# Fitting a minibinder to a bacterial DUF7660 domain

The site on this bacterial DUF7660 domain-containing protein mixes acidic side chains, oily patches and exposed loop backbone. A binder must cover the oily parts without stranding the polar groups, which need new partners once their water is displaced. All structures and binding effects here are model predictions, not experimental findings.

Target sequence: MKLHDLLESVTDEQSFLAFVEALREDREIDATAEKASPSSPYGPTQGGWENVTIESFLESACSWAEDTGFGESQNLSDASPWRKFATFLYLGKIYE

Starting binder, 82 residues: GPLDIEVDAKIRADRIEVVFRRGGKERLLTLKRDENPREYRRIKDRRREIWRDDSLSFEEKPRKLKRAIYEYLKDEALALFQ

The binder meets the target with three strands and two helices. Each mutant carries one or two swaps in the binder and is compared with the template, the best design so far.

## The second strand and first helix

The first mutant changes valine 19 to alanine and is predicted to bind more tightly. Val19, on the second strand, rests against the target's Tyr42, whereas alanine only grazes it. Less bulk may let this loop tyrosine settle more comfortably, though the contacts do not show why. Ala19 enters the template.

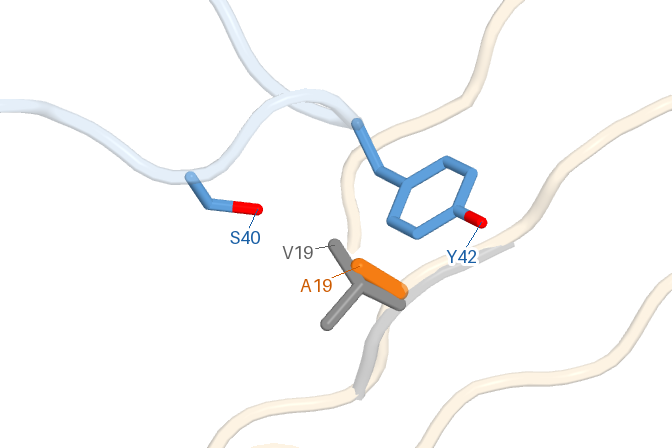
Valine 19 to alanine beside target Ser40 and Tyr42, with the old side chain gray, the new one orange and target residues blue. These views use one predicted model apiece and draw its polar contacts as dashes; the discussion ignores those that don't recur across predictions.

Changing tryptophan 51 to phenylalanine together with arginine 52 to leucine is strongly disfavored by the calculation. In the template's first helix, Trp51 lies against target Leu91 and Tyr95, while Arg52 hydrogen-bonds to the backbone of target Asp67 and touches Ser73. The mutant cannot be placed reliably on the target, and this pair alone cannot tell us which swap is responsible.

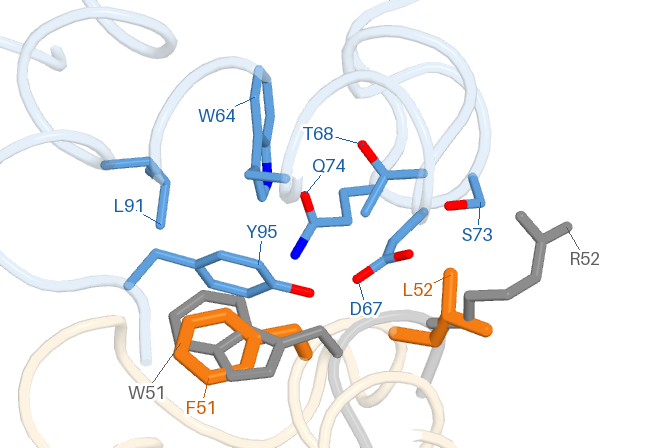
Tryptophan 51 to phenylalanine and arginine 52 to leucine, with target Asp67, Ser73, Leu91 and Tyr95.

Tryptophan 51 to phenylalanine on its own is predicted to bind far more weakly. Phenylalanine keeps the backbone hydrogen bond to target Gln74 and still meets Leu91 and Tyr95, and nearby binder residues even gain contacts. That leaves the large penalty unexplained, although tryptophan's broader ring may fill the space better. The template keeps Trp51.

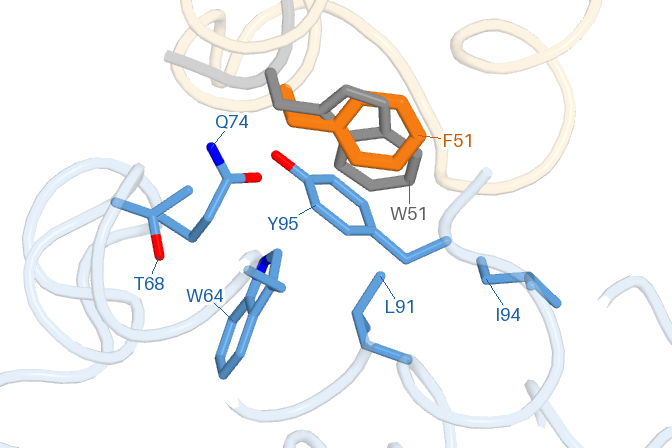
Tryptophan 51 to phenylalanine among target Trp64, Gln74, Leu91 and Tyr95.

## The third strand and second helix

Leucine 28 to proline is predicted to be harmless, but no improvement. Both residues press on target Tyr42 from the third strand, and the binder's Glu26 gains contact with that ring as its Lys10 loses it. Proline often disrupts strands, yet here it seems an adequate nonpolar surface. Leu28 stays.

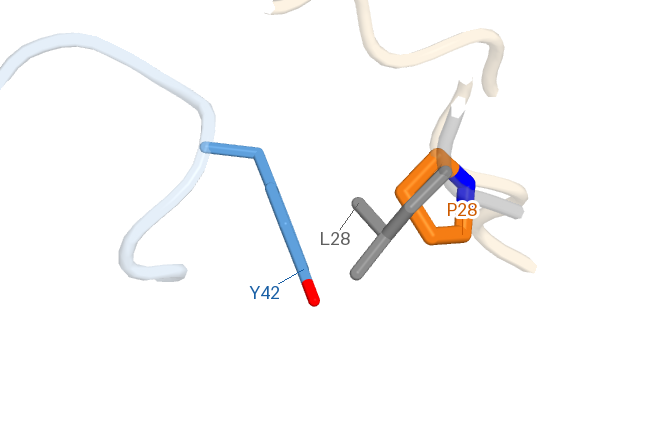
Leucine 28 to proline next to target Tyr42.

Predicted binding is also about unchanged with phenylalanine 58 to methionine. From the second helix, Phe58 covers target His4, Tyr90 and Leu91; methionine trades Leu91 for Ile94. This patch apparently accepts a flexible hydrophobic chain as well as a ring. The template retains phenylalanine.

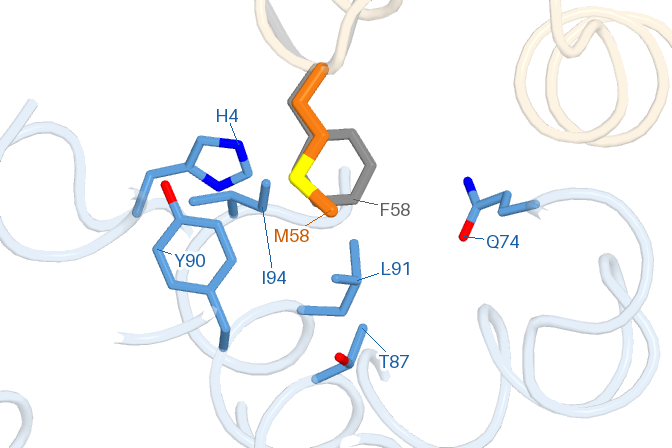
Phenylalanine 58 to methionine against target His4, Tyr90, Leu91 and Ile94.

## The first strand and the loop between the helices

The calculation disfavors arginine 12 to tryptophan. The first-strand arginine hydrogen-bonds to target Asn51, whereas tryptophan leans on Ser56. The binder's Lys10 also loses its salt bridge to target Glu50, its bond to the Gly43 backbone and its contact with Tyr42. The bulky ring may unsettle this polar network, and the swap is dropped.

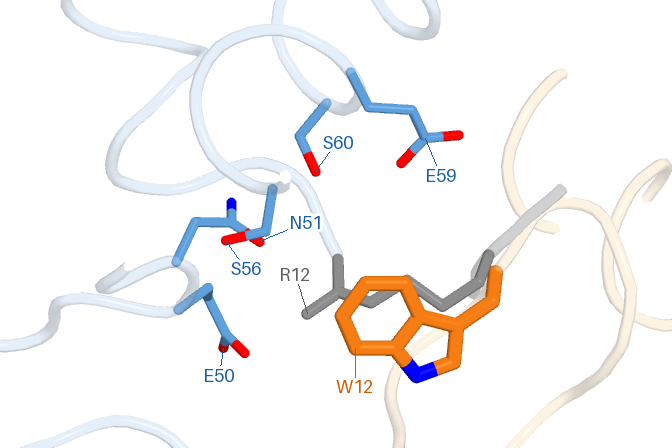
Arginine 12 to tryptophan near target Glu50, Asn51 and Ser56.

Aspartate 54 to asparagine makes little predicted difference. In the template, this loop aspartate only skims target Ser73 and Asn75. Asparagine's amide can donate a hydrogen bond and forms one with the Ser73 backbone, but the binder's Asp8 slips off target Pro44. A new bond need not bring a net gain, and Asp54 remains.

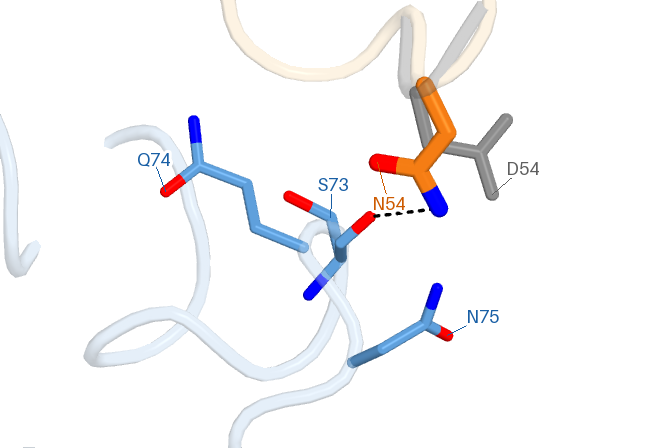
Aspartate 54 to asparagine beside target Ser73, Gln74 and Asn75.

With alanine 9 to valine, the binder is predicted to bind more tightly. Alanine hardly reaches the target, while valine sits against Glu96, the last residue of the target chain. The binder's Lys66 also gains a salt bridge to that glutamate. Valine's branched side chain suits strands, so it may steady the first strand while adding contact. Val9 is carried forward.

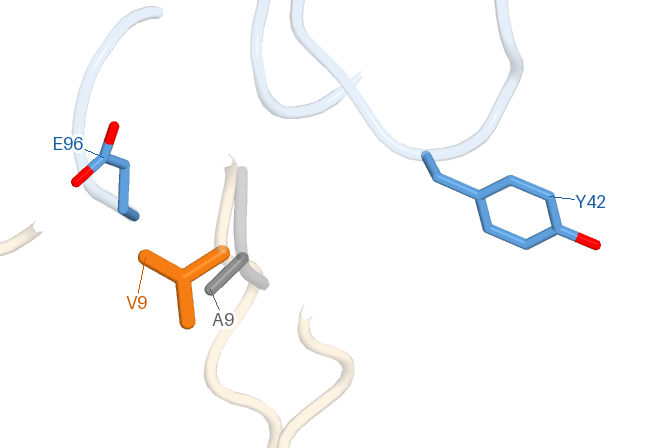
Alanine 9 to valine with target Tyr42 and Glu96.

## Around the target's Tyr42 loop and helical face

The mutant combining glutamate 26 to threonine with arginine 52 to glutamine is predicted to bind much more weakly. On the third strand, Glu26 hydrogen-bonds to target Ser40 and lies against Tyr42; the shorter threonine loses the bond and scarcely meets the ring. Glutamine preserves Arg52's contacts with target Asp67 and Ser73 but removes a positive charge near that aspartate. The binder's Lys66 also loses its salt bridge. Either swap could be costly, and neither is kept.

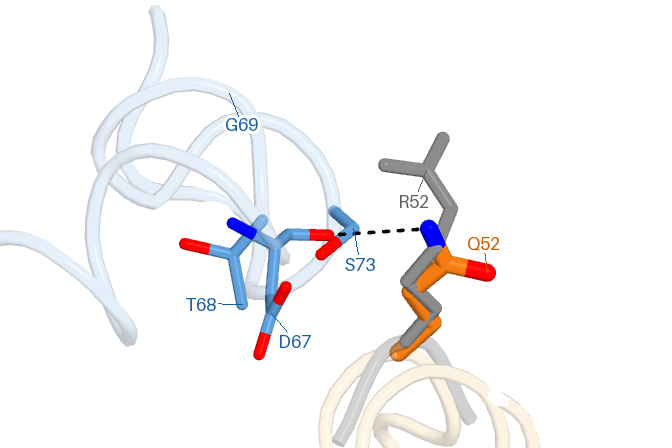
Arginine 52 to glutamine beside target Asp67, Thr68, Gly69 and Ser73.

Arginine 21 to aspartate, paired with phenylalanine 58 to asparagine, is predicted to be harmful. Arg21, on the second strand, only brushes the target's Tyr42 loop, and aspartate makes no lasting contact. Asn58 gives up target His4, Gln74, Tyr90 and Leu91 and touches only Ile94, while the binder's Lys66 bridge disappears. Since methionine is tolerated at 58, lost hydrophobic cover is a plausible cause, but the charge reversal at 21 may contribute. The template stands.

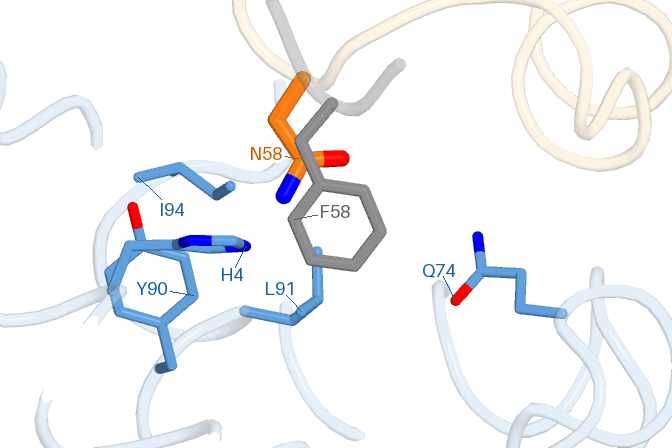
Phenylalanine 58 to asparagine among target His4, Gln74, Tyr90, Leu91 and Ile94.

Lysine 10 to leucine with alanine 13 to valine is likewise disfavored by the calculation. Lys10 touches target Tyr42, donates hydrogen bonds to the Gly43 and Glu50 backbones, and pairs with Glu50's charge. Leucine has no amino group and loses all of this. Val13, in the loop after the first strand, keeps its backbone bond to target Glu59 and adds side-chain contact. Losing the lysine is the likelier cause, though it is not tested alone, and both swaps are discarded.

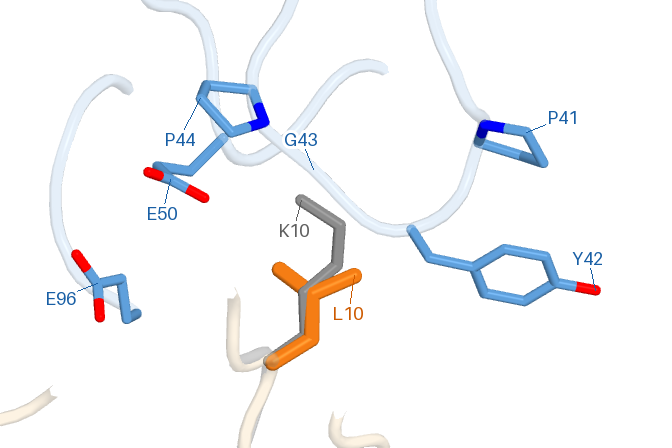
Lysine 10 to leucine near target Tyr42, Gly43, Glu50 and Glu96.

## Around the target's C-terminus and acidic side chains

Arginine 47 to tyrosine is predicted to be very harmful. From the first helix, Arg47 forms a salt bridge with target Asp67, lies along Tyr95 and Glu96, and hydrogen-bonds to the Glu96 backbone. The mutant has no dependable modelled position on the target. A neutral, rigid ring probably cannot link these acidic residues as the long, charged arginine does. Arg47 stays.

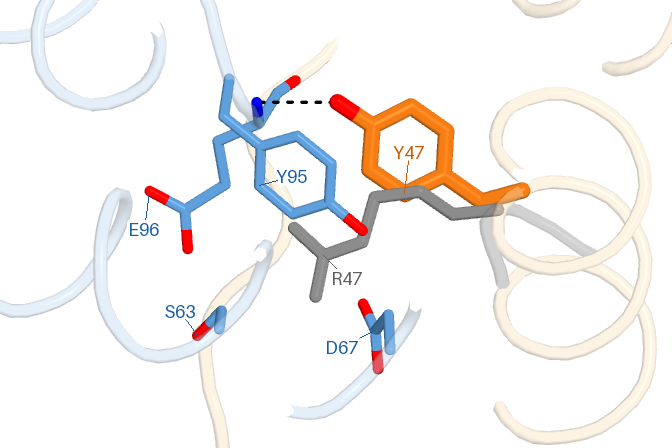
Arginine 47 to tyrosine with target Asp67, Tyr95 and Glu96.

The leucine 65 to isoleucine mutant is predicted to bind more weakly. Neither side chain does more than graze target Glu96, so direct contact explains little, but the neighboring binder Lys66 loses its salt bridge to that residue. Isoleucine branches close to the backbone and may shift the second helix. Leucine is retained.

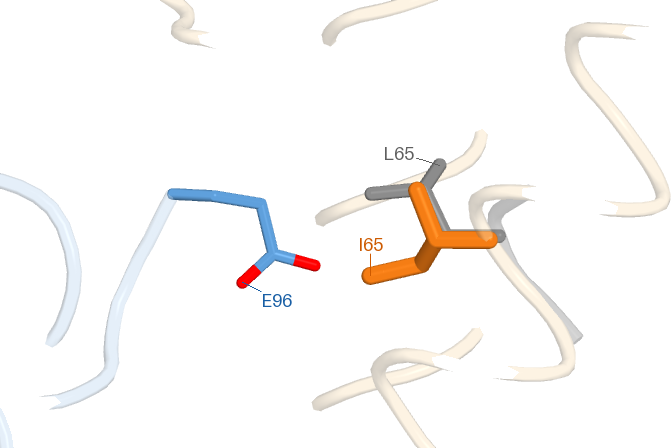
Leucine 65 to isoleucine near target Glu96.

The calculation heavily disfavors arginine 47 to tyrosine combined with arginine 52 to valine. Both arginines engage target Asp67 in the template, and without them no trustworthy complex emerges. Tyr47 already has this effect alone, so the valine's own cost is unknown. The template is unchanged.

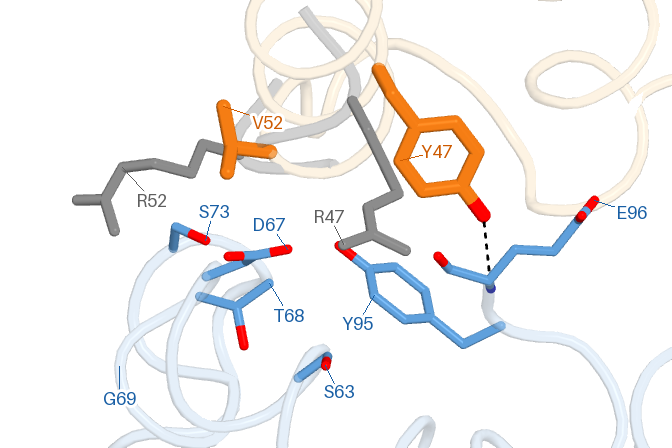
Arginine 47 to tyrosine and arginine 52 to valine around target Asp67, Ser73, Tyr95 and Glu96.

Alanine 13 to aspartate together with proline 62 to lysine is predicted to be helpful. Pro62, in the second helix, hardly meets target Glu96. Lysine lies against it, forms salt bridges with target Glu50 and Glu96, and hydrogen-bonds to the Ile94 backbone. Asp13 keeps the backbone bond to target Glu59 and packs against it, despite their like charges. The binder's Arg12 also gains a bond to target Ser60, and its Phe58 reaches Ile94. Lysine's fit between the glutamates is an appealing explanation, but neither swap is isolated. Both join the template.

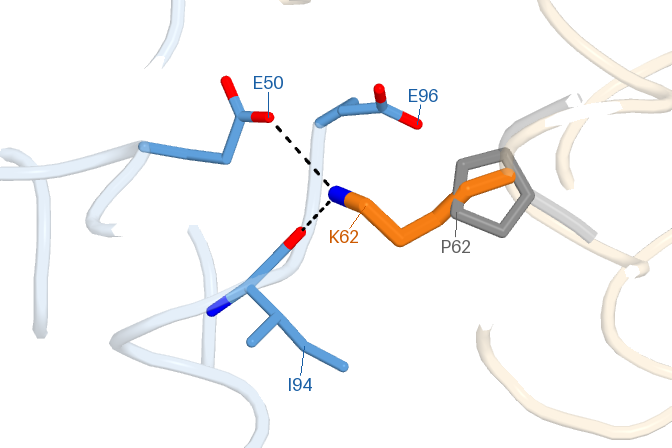
Proline 62 to lysine with target Glu50, Ile94 and Glu96.

Aspartate 13 to glutamate is predicted to be roughly neutral. The longer side chain no longer packs on target Glu59 or holds its charge close by, while the binder's Arg48 loses a salt bridge to target Asp67. The backbone bond to Glu59 persists with every residue tried here, which may explain the tolerance. Asp13 is kept.

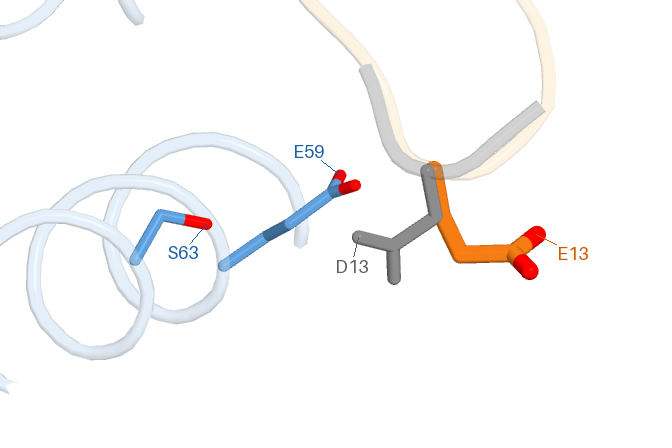
Aspartate 13 to glutamate beside target Glu59 and Ser63.

## What the target wants from a binder

The best design carries valine 19 to alanine, alanine 9 to valine, alanine 13 to aspartate and proline 62 to lysine. It is predicted to bind far more tightly than the starting binder, with a confidently modelled interface.

Final sequence: GPLDIEVDVKIRDDRIEVAFRRGGKERLLTLKRDENPREYRRIKDRRREIWRDDSLSFEEKKRKLKRAIYEYLKDEALALFQ

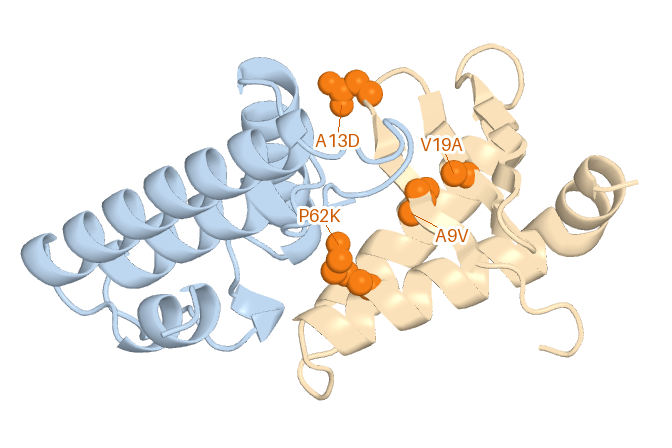
The whole final complex, with the target pale blue, the binder pale orange and side chains that differ from the start as orange spheres.

The predictions favor long, positive binder side chains facing the target's acids: Arg47 at Asp67, Lys10 at Glu50, and Lys62 and Lys66 at Glu96. The evidence is clearest for Arg47, since Lys10 and Lys62 are tested only in pairs and Lys66 is never swapped. Arg12 is preferred to tryptophan, and Arg52 is prudent to keep, although it is never changed alone.

The oily patch around target Leu91 favors tryptophan at binder position 51 and a large hydrophobic residue, phenylalanine or methionine, at 58. Beside target Tyr42, alanine is preferred to valine at 19. Along target Glu96, the predictions favor valine at 9, near the backbone hydrogen bond made by binder Ile11. Positions 13, 28 and 54 tolerate some change.

The calculations argue most strongly against shrinking Trp51 to phenylalanine or replacing Arg47 with tyrosine. They also disfavor isoleucine at 65, and suggest caution before stripping the binder's polar contacts with the target's Tyr42 loop.